# Nanobody design against a DUF2249 domain-containing protein

Target, a bacterial DUF2249 domain-containing protein: MAFLDNRGLEPPEPMMRVLEALARLGPEEELEVLNDRRPLFLYPILEERGYVHETTENPDGTVRIRIRRRQG

Starting nanobody (the binder), numbered sequentially along the chain: QVQLVESGGGVVQAGGSLRLSCAASGSNSNALFMAWYRQAPGNVRRLVAAILRANGLTNYEDSVRGRFTISRDNAENTVSLQMNSLKPEDTAIYYCNVLSETVSGGSIFGSWGQGTQVTVSS

Here is the predicted structure of the unmutated complex.
Amino acid sequence: MAFLDNRGLEPPEPMMRVLEALARLGPEEELEVLNDRRPLFLYPILEERGYVHETTENPDGTVRIRIRRRQG
Amino acid sequence: QVQLVESGGGVVQAGGSLRLSCAASGSNSNALFMAWYRQAPGNVRRLVAAILRANGLTNYEDSVRGRFTISRDNAENTVSLQMNSLKPEDTAIYYCNVLSETVSGGSIFGSWGQGTQVTVSS
């Protein structure tokens, strides 16, 4: 399990950090991301690259995204 | 590995238009995400508009929505920003940003242009 806290960061840094972490993510690992807002541009990139993702919105408006490779 | 050349900035009257252009060059580069940011004096750099290569999805800062249009030209590997109905608050240095992936390691990195000044006078 890897974790990124992207709160307080300005674009494009949150997306760059996620994409870099995914390049290093093991095939069985999950990446958990905490963002200030839903990362709308990230979602299509994840799907194109064979990742699945689930987003949970916190009461304060921040979001938690769990990302893993699609299982065959 | 990606080199960016920005053009199209200048001075224009309020209500006018400008078209910014950013040409990305470099061997083995494949732009994933192309964007324009701007920075007014004393402020942080903020996203203005972005476009994804894969599906052409665009997003805009609320203050420019409906006035600015981001587009790309796949044949020339160029991203453009058409800026219409310009206002004095659009005055800033505009920066092109490209996120690229290299073939050799699957690495992701961002490239920035040098910035082009846009000044809107009232």

All structures and binding effects here were computed, and none was measured.

Round 1. When L57F, L99W and G106I were made, the binder was predicted to bind about equally well. F57 still lay against target F41, and I106 only grazed the target. In CDR3, W99 added target P12 to the M16 contact, but framework Y37 and W112 lost target P11 and P12, so gains and losses may have cancelled.

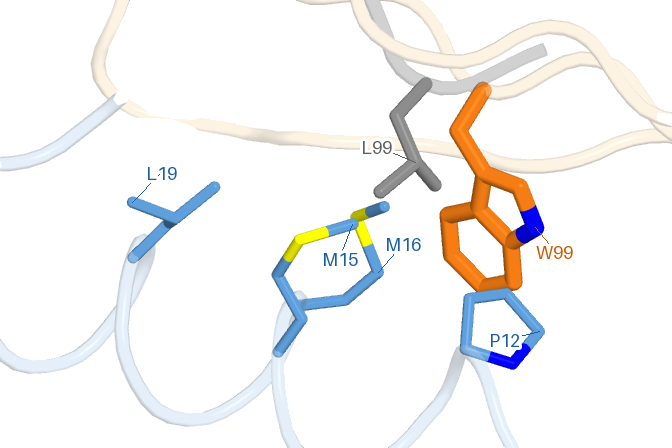
L99W near target P12, M15, M16 and L19, with the old side chain gray, the new one orange and target residues blue. These views use one predicted model apiece and draw its polar contacts as dashes; the text follows the consensus of the predictions, so the two can differ.

Round 2. L52T with L99V rendered the binder neither more nor less potent in the prediction. In CDR2, L52 had covered target F41, P44 and I45, whereas the smaller threonine kept only F41. V99 added target P12 and M15 to M16, perhaps compensating.

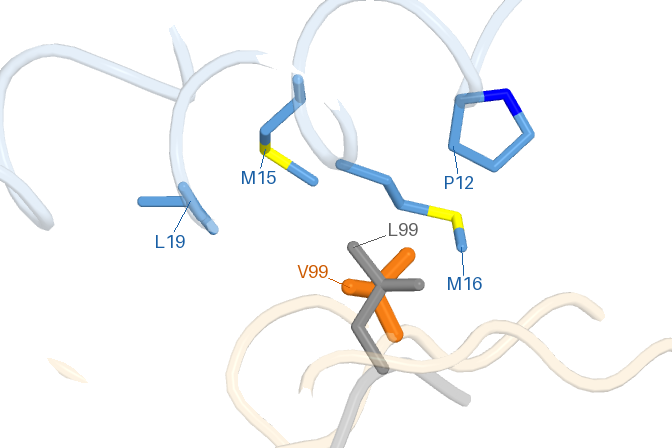
L99V beside target P12, M15, M16 and L19.

Round 3. For predicted binding, F33M with L52D was harmful, and no reliable complex emerged. F33 in CDR1 had rested on target M15 and F41. Removing its ring while putting a charge against the nonpolar patch under L52 probably suited this surface poorly.

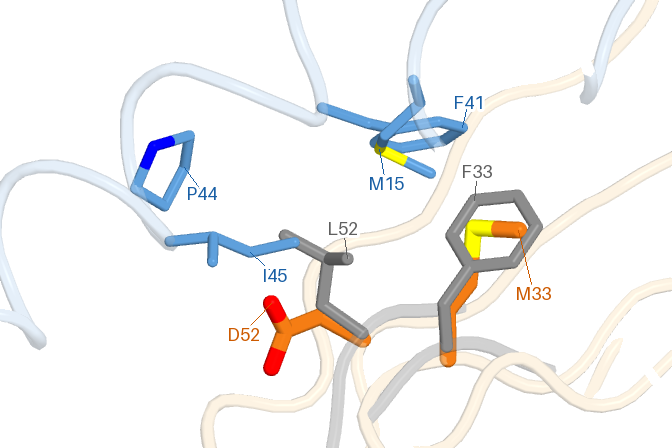
F33M and L52D overlaid on the earlier pose, with target M15, F41, P44 and I45.

Round 4. Swapping in N97M left an about equally good binder in the model. Methionine settled against target P12, which this CDR3 asparagine had only brushed, but the closer contact brought no clear benefit.

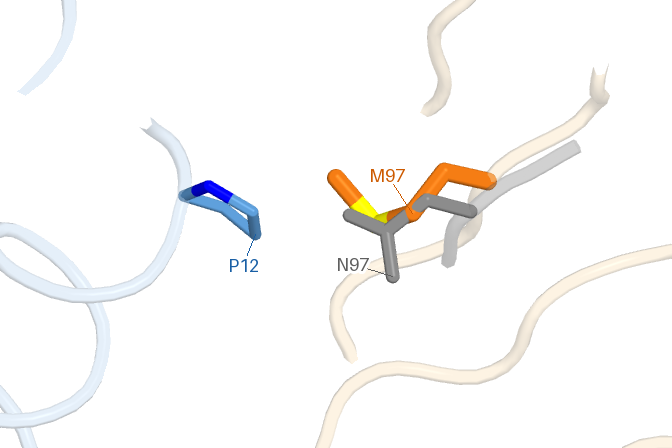
N97M next to target P12.

Round 5. Carrying L32I, S100R and I108V, the modelled complex appeared less stable and had no dependable pose. I108 in CDR3 had lain on target L19 and E20, L32 in CDR1 had skimmed target R49, and S100 had no steady partner. These contacts did not single out a cause.

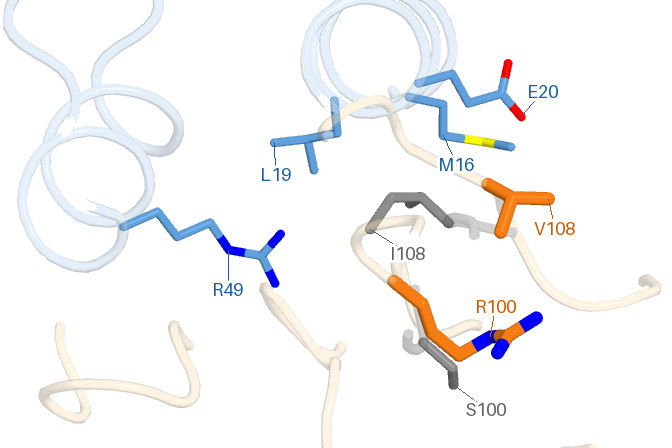
I108V and S100R overlaid on the earlier pose, with target M16, L19, E20 and R49.

Round 6. The prediction for L52I, L99G and I108V was impaired binding, with the binder's placement uncertain. Two changes were conservative, but glycine removed the side chain that had covered target M16, plausibly leaving a gap.

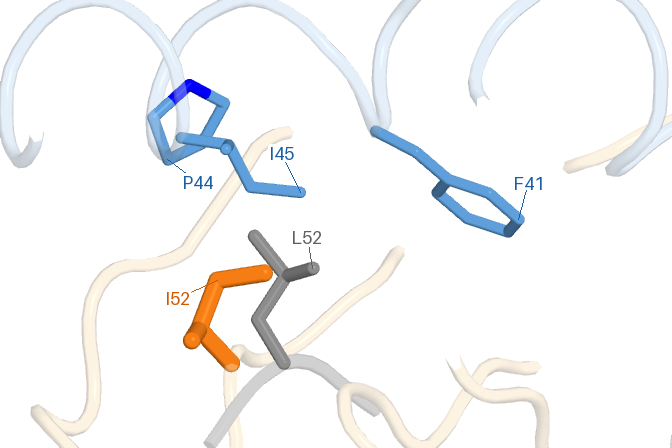
L52I near target F41, P44 and I45.

Round 7. With L52S, N97D and L99A, the binder was expected to bind worse and could not be placed reliably. Both leucines shrank and a charge arrived near target P12, which likely matched the nonpolar surface badly. The working design was still the starting sequence.

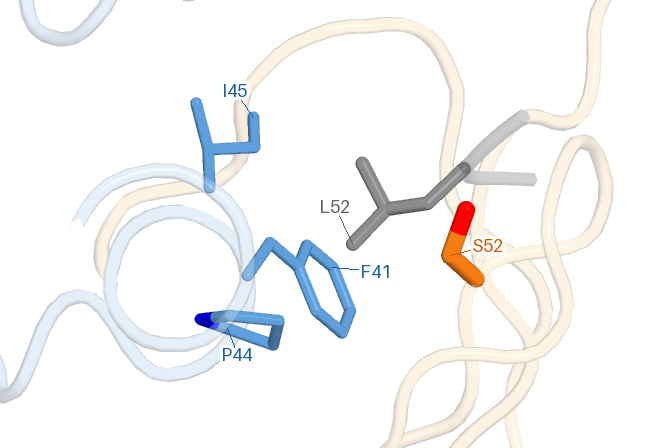
L52S near target F41, P44 and I45.

Round 8. L52T with S107R rendered the binder more potent in the prediction, and both were kept. T52 traded leucine's nonpolar contacts for packing and a hydrogen bond with target E48. In CDR3, R107 just reached target E20, where serine had made no steady contact. Both suited acidic neighbours, but T52 had not formed this bond in round 2, so threonine alone could not be credited.

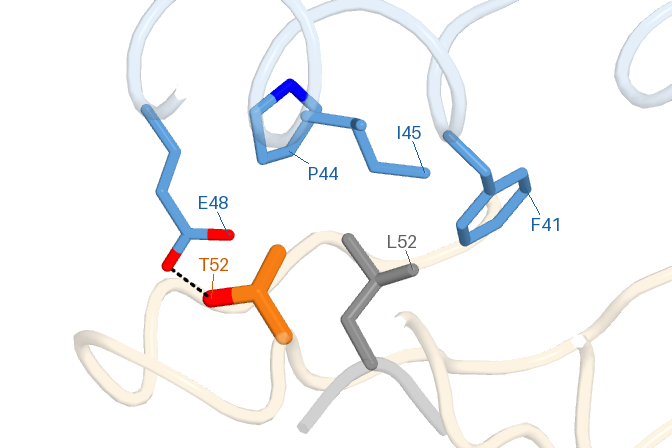
L52T with target F41, P44, I45 and E48.

Round 9. For predicted binding, A50P, L99F and F109R together were very harmful, leaving no trustworthy pose. A50 had sat against target F41, L99 by now touched target P12, M15 and M16, and F109 had grazed M16. Proline may have distorted the strand at CDR2, and arginine may have been unwelcome beside methionine.

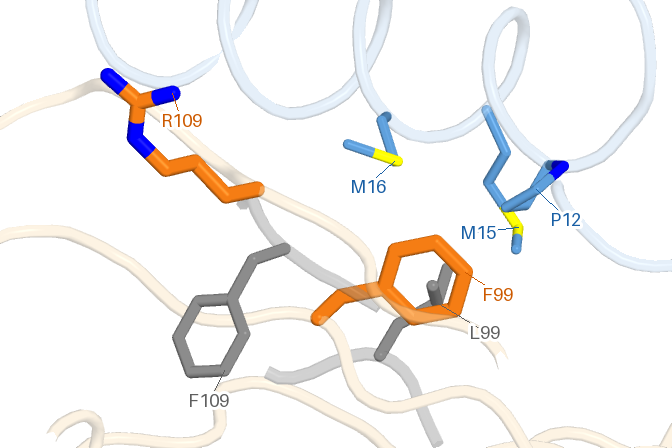
L99F and F109R near target P12, M15 and M16.

Round 10. Swapping in L32V and F33V left predicted binding about the same. V32 lay against target R49 as leucine had. V33 kept target I45 but lost M15 and F41, and binder R46 came near the like-charged target R37. The contacts did not explain why this cost so little.

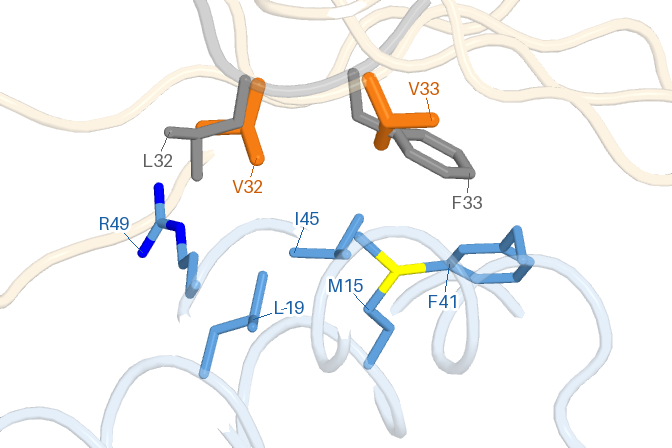
F33V and L32V with target M15, L19, F41, I45 and R49.

Round 11. Carrying N55R, the modelled complex appeared more stable, and the substitution joined the working design. This CDR2 position kept its packing and backbone hydrogen bond with target E48. Binder A54 gained a backbone bond to E48 too, and L57 reached target E47. A positive charge near two glutamates probably helped, although no salt bridge appeared.

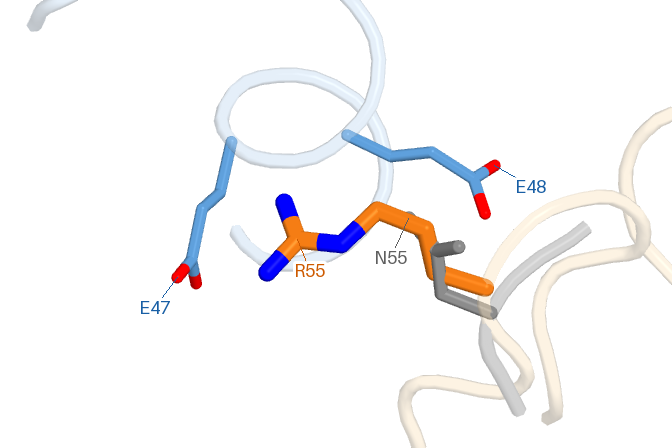
N55R beside target E47 and E48.

Round 12. The prediction for F33L, G106S and G110S was greatly improved binding, and all three were carried forward. L33 kept target M15 and I45 but gave up F41, which binder A35 and Y37 now contacted, while framework L47 met target P11. S110 packed against target M16, which glycine had only brushed, and S106 stayed peripheral. The smaller leucine may have let the framework sit closer, outweighing the loss of A54's bond to target E48, though no substitution was tested alone.

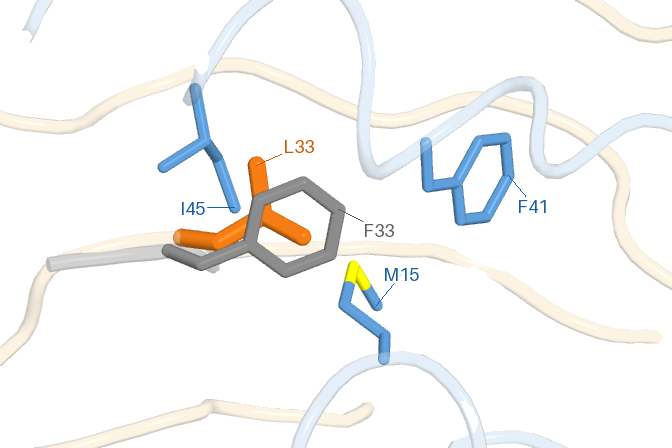
F33L with target M15, F41 and I45.

Round 13. When A54S, L99N and I108R were made, the binder was predicted to bind far worse, with no convincing pose. A54 had only skimmed target E48, but L99 had covered target P12, M15 and M16, and I108 had lain along target M16, L19 and E20. Polar and charged groups probably fitted these largely nonpolar sites poorly.

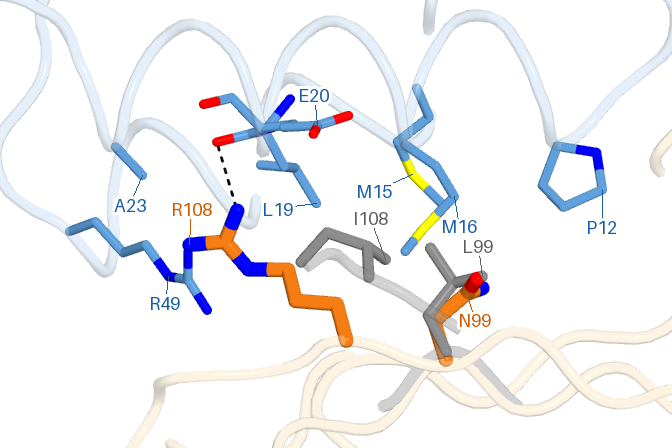
I108R and L99N near target P12, M15, M16, L19, E20 and R49.

Round 14. L99M, E101D and S106R rendered the binder far less potent in the prediction. M99 kept leucine's partners, and D101 in CDR3 kept the salt bridge to target R49. However, R106 came close to target R24, suggesting repulsion. Binder A35 and Y37 also lost target F41, and T52 lost target I45.

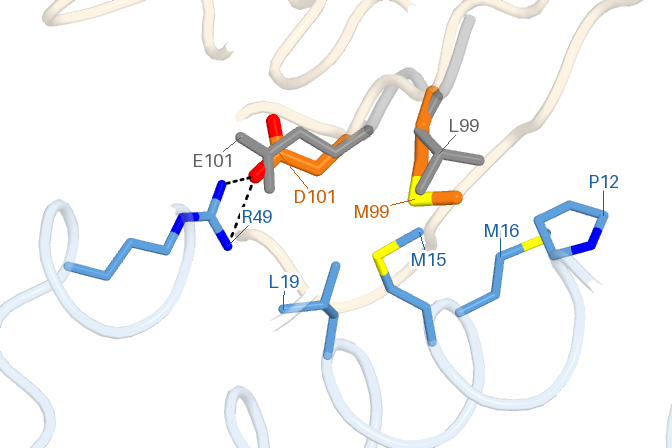
L99M and E101D with target P12, M15, M16, L19 and R49.

Round 15. For predicted binding, L33V with N59R was very harmful. In CDR2, N59 had hydrogen-bonded to the backbone of target L40 and packed on P44, whereas arginine made only glancing contacts. V33 lost target M15, and framework Y37 and L47 lost target F41 and P11. Valine had been tolerated in round 10, which cast suspicion on N59R, although the surrounding sequence had changed since.

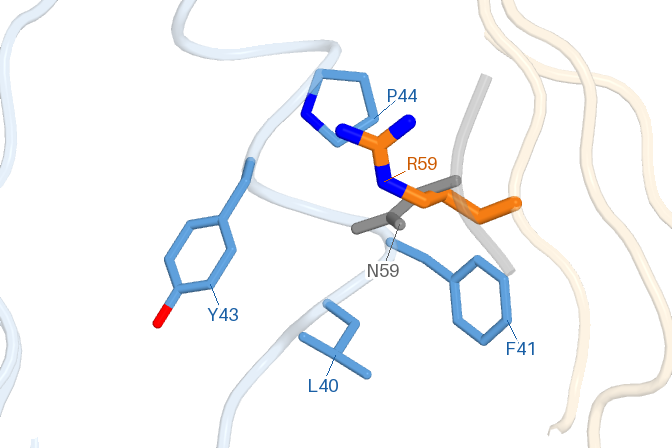
N59R near target L40, F41, Y43 and P44.

Round 16. Swapping in L32I, V103P and I108V left a stronger predicted binder, which became the working design. I32 gave up target I45 for light contact with L19 and R49. V108 lost target L19 but kept M16, E20 and the backbone hydrogen bond to E20. Position 103 had no steady contact before or after, so the contacts did not explain the gain, though proline may have stiffened CDR3. L32I and I108V had fared worse in round 5, alongside S100R in an earlier design.

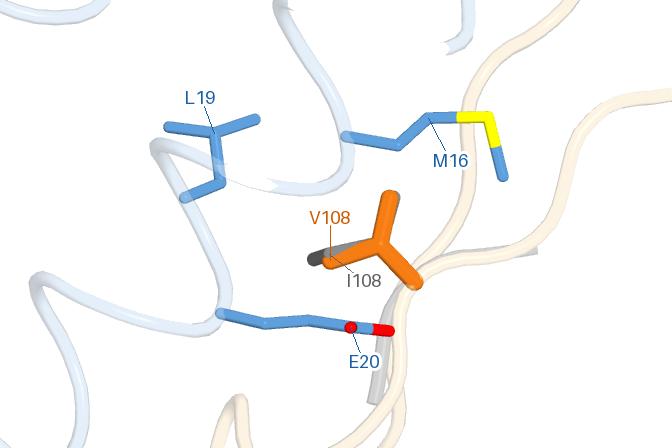
I108V with target M16, L19 and E20.

Round 17. Carrying I32L, L99I and V108P, the modelled complex appeared far less stable. L32 packed against target R49, and I99 lost target M15. P108 regained target L19 but lost the backbone hydrogen bond to E20, as expected for a residue with no amide hydrogen. These losses may have outweighed a new salt bridge from binder R107 to target E13.

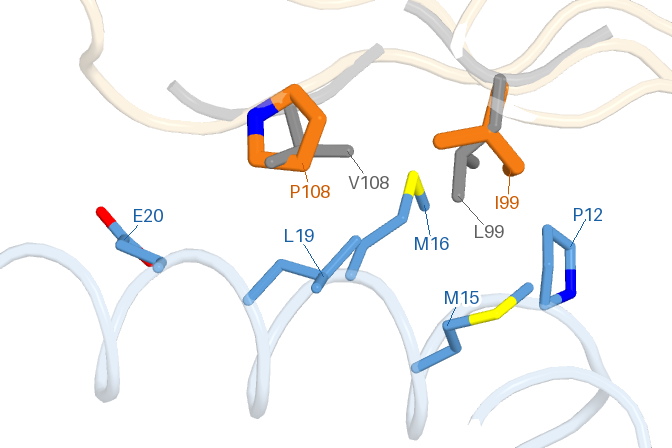
L99I and V108P with target P12, M15, M16, L19 and E20.

Round 18. The prediction for L57K, E101Q and S110H was essentially unaltered binding. K57 kept target E48 but lost E47, and Q101 replaced the salt bridge to target R49 with a hydrogen bond. H110 added target P12 to M16, while L99 lost P12. These exchanges seemed to balance, and none was kept.

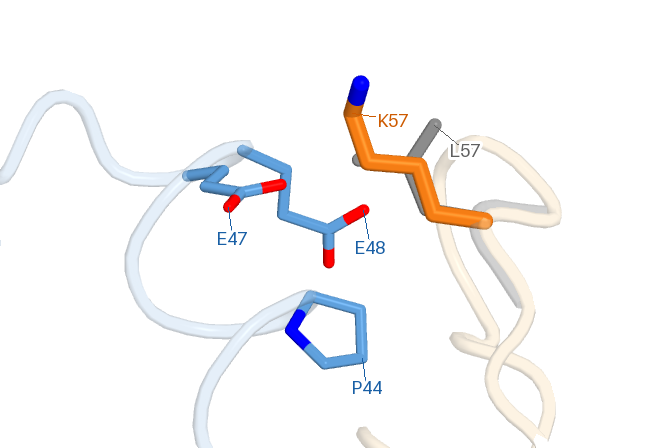
L57K beside target P44, E47 and E48.

The best design came from round 16. It had a confidently modelled interface and was predicted to bind far better than the start, carrying L32I, F33L, L52T, N55R, V103P, G106S, S107R, I108V and G110S.

Final sequence: QVQLVESGGGVVQAGGSLRLSCAASGSNSNAILMAWYRQAPGNVRRLVAAITRARGLTNYEDSVRGRFTISRDNAENTVSLQMNSLKPEDTAIYYCNVLSETPSGSRVFSSWGQGTQVTVSS

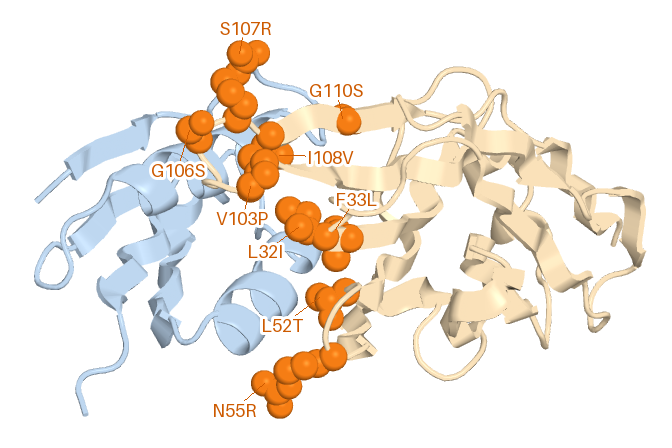
The final complex, with the target pale blue, the binder pale orange and side chains that differ from the start as orange spheres.

The predictions favored nonpolar cover for the target's hydrophobic face. Binder L33 met target M15, F41 and I45, while A35, Y37, L47 and A50 surrounded F41, with Y37 and L47 also on P11. In and beside CDR3, L99, V108, S110 and W112 between them covered target P12, M15 and M16. Leucine at 99 was never bettered, though valine and tryptophan were tolerated early on.

Around that face, the predictions favored polar partners: T52 and R55 at target E48, N59 at the target L40 backbone, glutamate or glutamine at 101 for target R49, and a backbone at 108 able to bond to target E20. They disfavored variants with tiny or polar residues at 99, aspartate at 52, proline at 50 or 108, or arginine at 59, 100, 106, 108 or 109. Each of these came with other substitutions, so none was shown to be harmful alone.